Interviewer: A tryptophan stands out at this site, on a helix beside a strand that a binder can pair with. The target is an SGNH domain-containing protein from Caenorhabditis, possibly just one domain of it.

Target sequence: MTKSNIQDDPVYKTMKTQMLKFIKNIKFKLYILDALPRHHRKIFDIVPLLKNHTSPEKIDKLMIKPDNFEMARKRHAQLIKDCNLEIPGKCVLVDYKPEFFQKSTNSYRYFDEKGISYWTQGHHLSPHGIEHVRHVWTDICRKL

Starting minibinder, 64 residues: MRRFLFVIEFEEDDDDGGVFVTIYIIDADTLRLYFEVDFVVDDDTDVDFVFNDNGELVDLSVRR

Predicted complex (target, then binder):
């Protein structure tokens, strides 16, 4: 009998437990944000770097924390699968990649052309970041 | 009758296999944030959801 490695992953098991508790308690759909590369929580000022002609690509590498992003995406794919096995159609995966990923440089960009960050130093989008992704939710709400 | 979007975000905590969880509840008509909470969960964490008679989430408690 072949055992699934992701189902035994402690991080995944915790995610699944919380998802299952949530979907049993809410009347409507659960929207799950797909993983993005995490940003460093250290504050640094991007504007001087842009004024000193530091390339946006180099700034991207300074902002983005090396982490297990690929595994995070695998966890989220499995989470949606397991949600739909439990309650078909209950979970919707929402992916912000198109809002941050720059095909021209093959990198995630977490600031605008003026150097204003889309993120706080914590885990949350800044007000600027919220406006950047607002249309994703507008589109979802129009389809309800 | 209010409509809400229930949004959840998971992020691996760096240290011990815990999970950082953020829950957003968004008013679907205005797209304004109605409720936001974040917390870290692991094997010993218990999360309770409180819903009112209309099926709306009105509280969330986390025990470690």
């Amino acid at each position: 009998m072949t055992k699934s490695n992701i189902q035994d992953d402690p991080v995944y098991k915790t995610m699944k437990t919380q998802m299952l508790k949530f979907i049993k308690n809410i009347k409507f759909k659960l929207y799950i944000l797909d993983a993005l590369p995490r940003h460093h929580r250290k504050i640094f000022d991007i504007v001087p770097l842009l004024k000193n002609h530091t390339s946006p690509e180099k700034i991207d590498k300074l902002m983005i924390k090396p982490d297990n992003f690929e595994m995070a995406r695998k966890r989220h794919a499995q989470l949606i699968k397991d949600c739909n096995l439990e309650i078909p159609g209950k979970c919707v995966l929402v992916d912000y990649k198109p809002e941050f990923f720059q095909k021209s440089t093959n990198s995630y960009r977490y600031f605008d052309e003026k150097g204003i960050s889309y993120w706080t130093q914590g885990h949350h989008l800044s007000p600027h970041g919220i406006e950047h992704v607002r249309h994703v939710w507008t589109d979802i709400c129009r389809k309800l | 009758m209010r409509r809400f979007l229930f949004v959840i975000e998971f992020e691996e905590d760096d240290d011990d296999g815990g999970v950082f969880v953020t829950i957003y509840i968004i008013d679907a008509d205005t797209l304004r944030l109605y409720f936001e909470v974040d917390f870290v969960v692991d094997d010993d964490t218990d999360v309770d959801f409180v819903f009112n008679d209309n099926g709306e989430l009105v509280d969330l408690s986390v025990r470690r």

How do they fit together?

Designer: All the structures and binding effects here are computed, not measured, and may be mistaken. The binder's first strand pairs with the backbone of target Y31 and L33, while binder L5, V7 and L31 meet that tryptophan, W137. Acidic binder residues face target R38, R41, K65 and R75, and the fourth strand lies against the helix carrying target K21 and F22.

Interviewer: What comes of the binder substitutions D14E, in a loop, and L31A, in the third strand?

Designer: Predicted affinity rises, and this variant becomes the baseline. The longer E14 keeps the salt bridges to target R38 and K65 and also rests against R38. A31 still touches target W137 and T138 and adds C141. Binder I26 now reaches W137, and the backbone of binder T30 hydrogen-bonds to target R134, although binder R32 comes near that like charge. Alanine may let the sheet settle closer, but neither substitution can be credited alone.

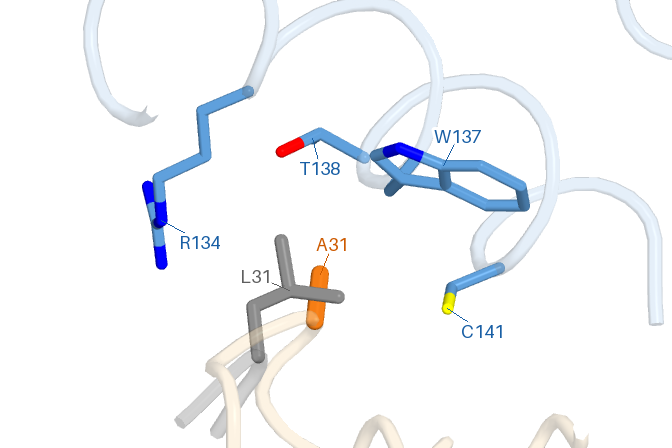
Binder L31A near target R134, W137, T138 and C141, with the old side chain gray, the new one orange and target residues blue. Here and below, any dashes link polar atoms that lie close in one sampled model; some don't hold up in repeat predictions, and the text doesn't count them.

Interviewer: With both carried forward, what does F10V do in the first strand?

Designer: Predicted affinity is about the same, so the baseline stays. Valine keeps the contact with target M15 and trades L79 for H76, where it also makes a backbone hydrogen bond. Those gains may offset the missing ring.

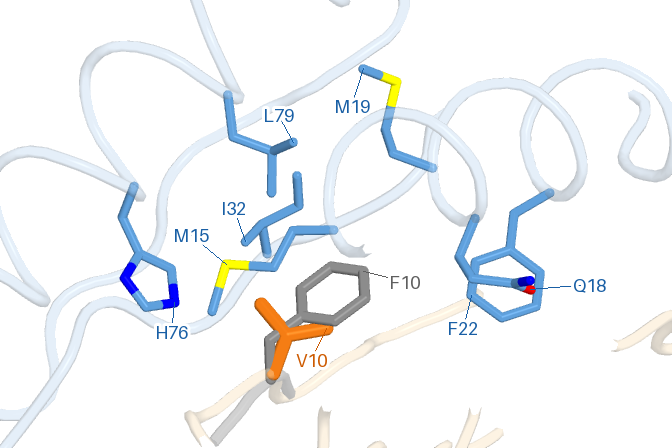
Binder F10V among target M15, F22, H76 and L79.

Interviewer: And V7Y, on the same strand?

Designer: The calculation has no real preference, and valine remains. Tyrosine retains target Y31, L33 and W137 and extends to I140. However, binder L5 shifts from target W137 and C141 to L144, so the added bulk seems to rearrange contacts without improving the fit.

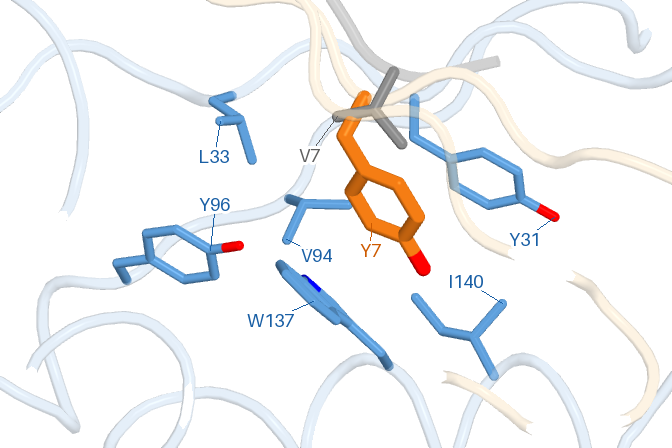
Binder V7Y beside target Y31, L33, W137 and I140.

Interviewer: How about F4R in the first strand with I26Y in the second?

Designer: The pair is level by the score and is not kept. Binder position 4 only grazes target F28 with either side chain, and tyrosine at 26 leans on target W137 as isoleucine does. Binder Y24 and L33 gain contact with target I130, to no evident net benefit.

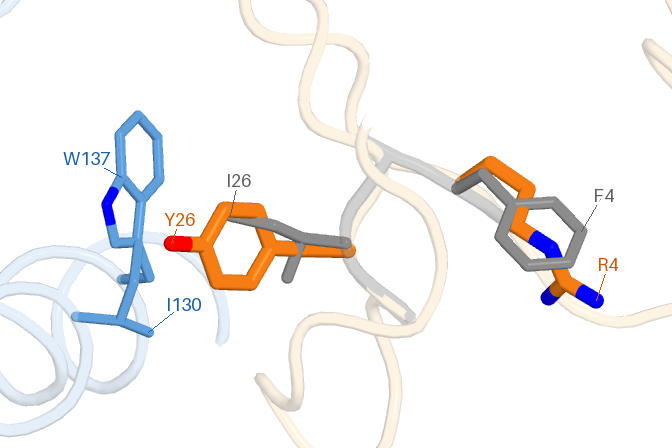
The binder's I26Y and F4R variant, with target I130 and W137.

Interviewer: What happens when E14L takes the charge off that loop position?

Designer: Predicted affinity hardly moves, and E14 stays. Leucine still lies against target R38 but cannot form the salt bridges to R38 and K65. Exposed ion pairs compete with water, which may explain why losing them costs so little.

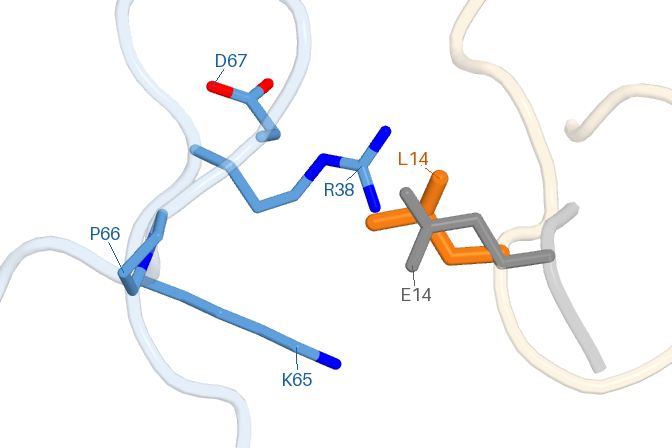
Binder E14L near target R38, K65 and D67.

Interviewer: Suppose the charge is reversed with E14K, alongside V47T in the fourth strand?

Designer: This variant is expected to bind about as well, leaving the baseline unchanged. Lysine loses the salt bridges and only brushes target D67 and N68. Threonine exchanges valine's contact with target F22 for hydrogen bonds to Q18 and K21. The effects could cancel, or both could be small, as E14L hints.

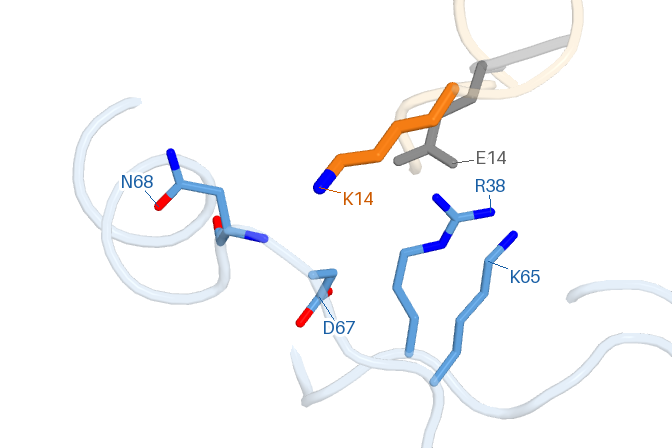
Binder E14K with target R38, K65, D67 and N68.

Interviewer: What about E11S, in the first strand?

Designer: It ties by the score, so glutamate is retained. Serine gives up the salt bridge to target R38 and the hydrogen bond to H123, scarcely reaching either. New contacts elsewhere, including a hydrogen bond from binder Y24 to the backbone of target L125, may compensate.

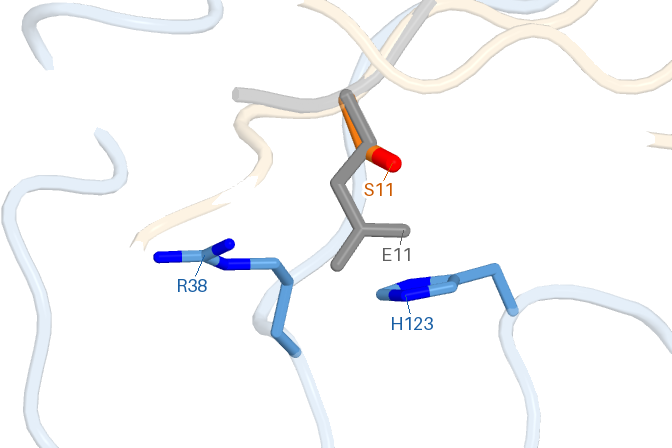
Binder E11S facing target R38 and H123.

Interviewer: How does F49M fare in the fourth strand?

Designer: Predicted affinity holds steady, and F49 stays. Methionine preserves the contact with target F22 and adds N25. A flexible nonpolar chain apparently covers this part of the helix about as well as a ring.

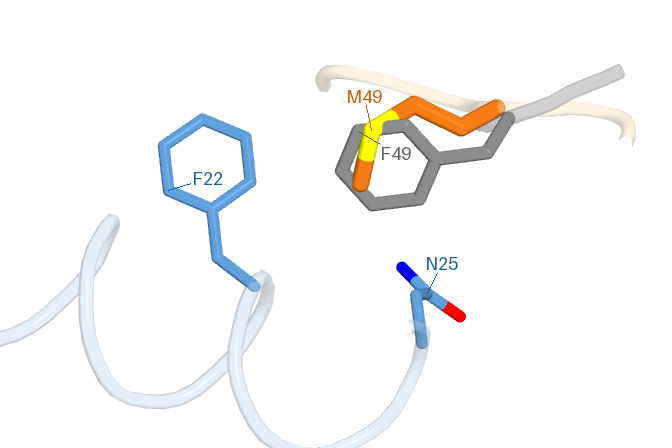
Binder F49M against target F22 and N25.

Interviewer: And the loop substitution D43Q?

Designer: The calculation neither favors nor disfavors it, and it is set aside. Aspartate's hydrogen bond to target T14 gives way to glutamine lying against target K13, seemingly an even trade.

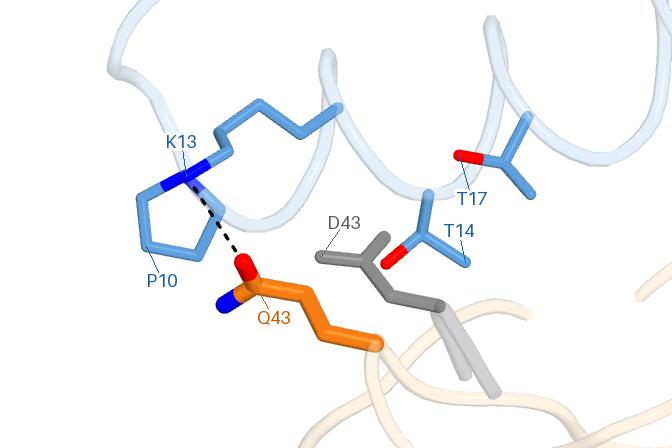
Binder D43Q near target K13, T14 and T17.

Interviewer: What follows from F6A and E11K together in the first strand?

Designer: There is little change in predicted affinity, and neither is adopted. Alanine loses the side-chain contacts with target I26 and L30 but keeps the backbone pairing with Y31. Lysine brings a positive charge close to target R38, yet hydrogen-bonds to the backbone of H123. The preserved strand pairing may be why both are tolerated.

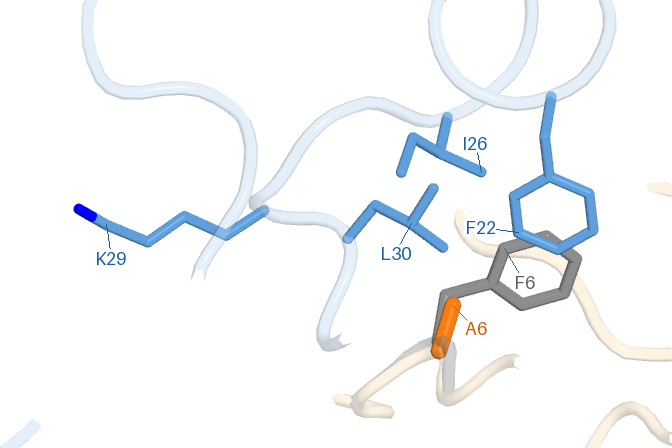
Binder F6A beside target F22, I26 and L30.

Interviewer: In the second strand, what do V19Q and F20T do?

Designer: Predicted affinity falls, so both are discarded. V19 nestles against target V11, T14 and M15, whereas glutamine offers only a hydrogen bond to the backbone of V11. F20 touches target H123, while threonine finds no lasting partner. Lost nonpolar packing is the likely cause, though I cannot apportion it between the positions.

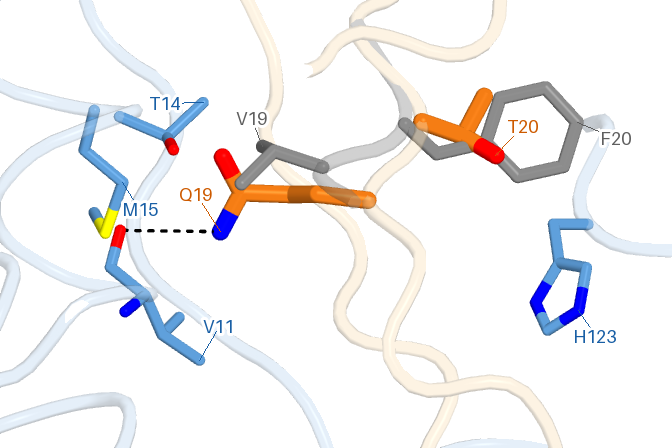
Binder V19Q and F20T with target V11, T14, M15 and H123.

Interviewer: What if D43E lengthens that loop's acid?

Designer: It is comparable by the score, and aspartate remains. Glutamate makes a backbone hydrogen bond to target T14 and touches T17, while binder T30 loses its bond to target R134. Taken with D43Q, this suggests the position accepts various polar side chains.

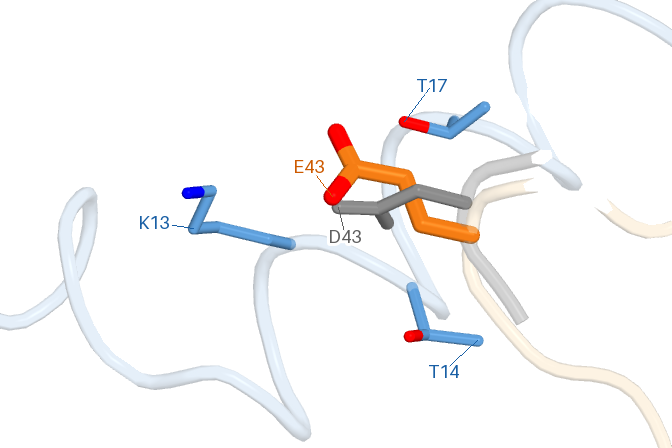
Binder D43E alongside target K13, T14 and T17.

Interviewer: What does F6H do in the first strand?

Designer: This variant is expected to be a stronger binder, and it becomes the baseline. Histidine keeps the backbone pairing with target Y31 and the contact with target I26, but meets F22 in place of L30. Target F22 also gains binder F51 and loses binder I8, and the backbone of binder V47 hydrogen-bonds to target K21. The smaller, more polar ring may help the sheet settle against that helix. Small size alone may not suffice, since alanine brings no gain, although that comparison includes E11K.

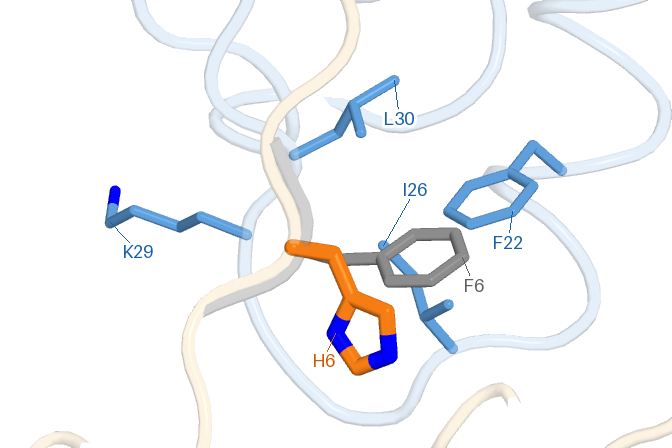
Binder F6H near target F22, I26, K29 and L30.

Interviewer: From there, how does H6F fare with the loop substitution D44N?

Designer: It is disfavored by the calculation, so H6 and D44 stay. Phenylalanine lacks histidine's contact with target F22, and the hydrogen bonds from binder V47 to target K21 and from binder E11 to target H123 disappear. Position 44 has no persistent target contact either way. Given the result for F6H alone, the reversal is the likelier cause.

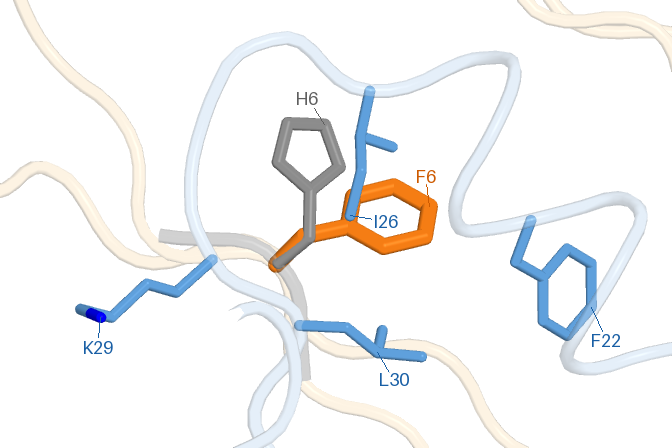
Binder H6F with target F22, I26, K29 and L30.

Interviewer: What about L5F in the first strand with G55I in a loop?

Designer: That combination is inferior by the score and is dropped. Phenylalanine keeps target Y31, W137 and C141 and adds I140 and L144. Glycine skims target N25, I26 and K27, while isoleucine makes no stable contact. Elsewhere, binder V19, F51 and L57 lose target M15, I26 and F22, respectively. Either the larger ring or the loss of a flexible glycine could be shifting the sheet.

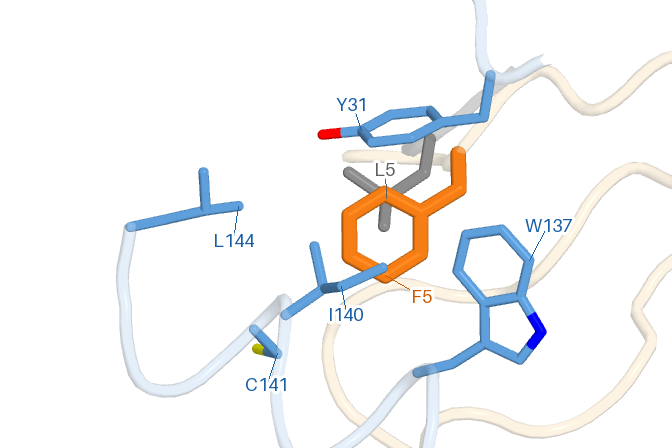
Binder L5F among target Y31, W137, I140, C141 and L144.

Interviewer: And E12Q, in the first strand?

Designer: Predicted affinity is essentially unchanged, and E12 remains. Glutamine still touches target V11 and replaces the salt bridge to R75 with a backbone hydrogen bond to R38. Binder G55 also gains a backbone bond to target K27. This charge appears replaceable too.

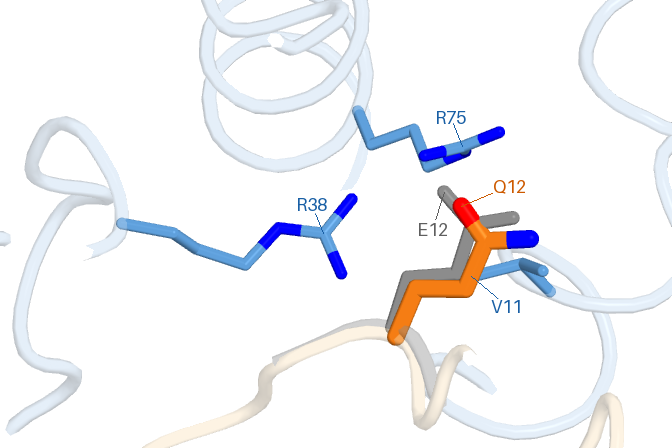
Binder E12Q near target V11, R38 and R75.

Interviewer: What do D46Q and V47Q do in the fourth strand?

Designer: Predicted affinity decreases, and the baseline stands. Q46 touches target T17 and K21 without aspartate's salt bridge, and position 47's backbone hydrogen bond moves from target K21 to Q18. Binder D48 takes over the salt bridge, but binder F49 loses target K21 and binder L57 loses target F22. Disturbed packing may therefore matter more than charge, though neither substitution is isolated.

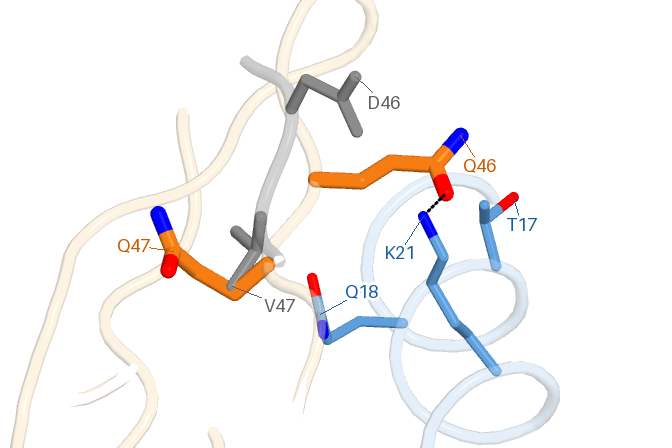
Binder D46Q and V47Q beside target T17, Q18 and K21.

Interviewer: Which design comes out best overall?

Designer: The one carrying F6H, D14E and L31A. It is far superior to the start by the score, and its interface is predicted with confidence.

Final sequence: MRRFLHVIEFEEDEDDGGVFVTIYIIDADTARLYFEVDFVVDDDTDVDFVFNDNGELVDLSVRR

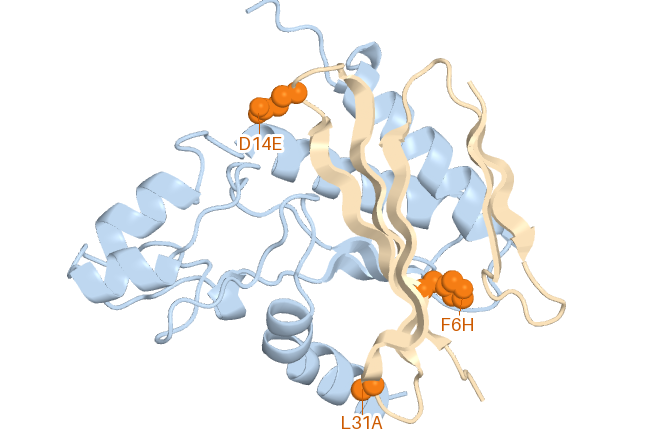
The whole final complex, with the target pale blue, the binder pale orange and the side chains that differ from the start as orange spheres.

Interviewer: So what does this target want from a binder?

Designer: The predictions favor a strand paired with target Y31 and L33 through binder positions 6 and 8, with close packing on both sides. Around target W137, they favor modest nonpolar side chains: binder L5, V7, I26 and A31, the alanine arriving together with E14. Aromatic replacements there bring no predicted gain. Near target F22, they favor histidine at 6, the only gain traced to a single substitution, supported by F51 and a nonpolar residue at 49.

They also favor keeping V19 and F20 nonpolar, against target M15 and H123. The acids at binder 11, 12, 14 and 43 each look replaceable. The pairs to avoid are V19Q with F20T, D46Q with V47Q, L5F with G55I, and H6F with D44N. In these predictions, the fit of the whole sheet seems to matter more than any single salt bridge.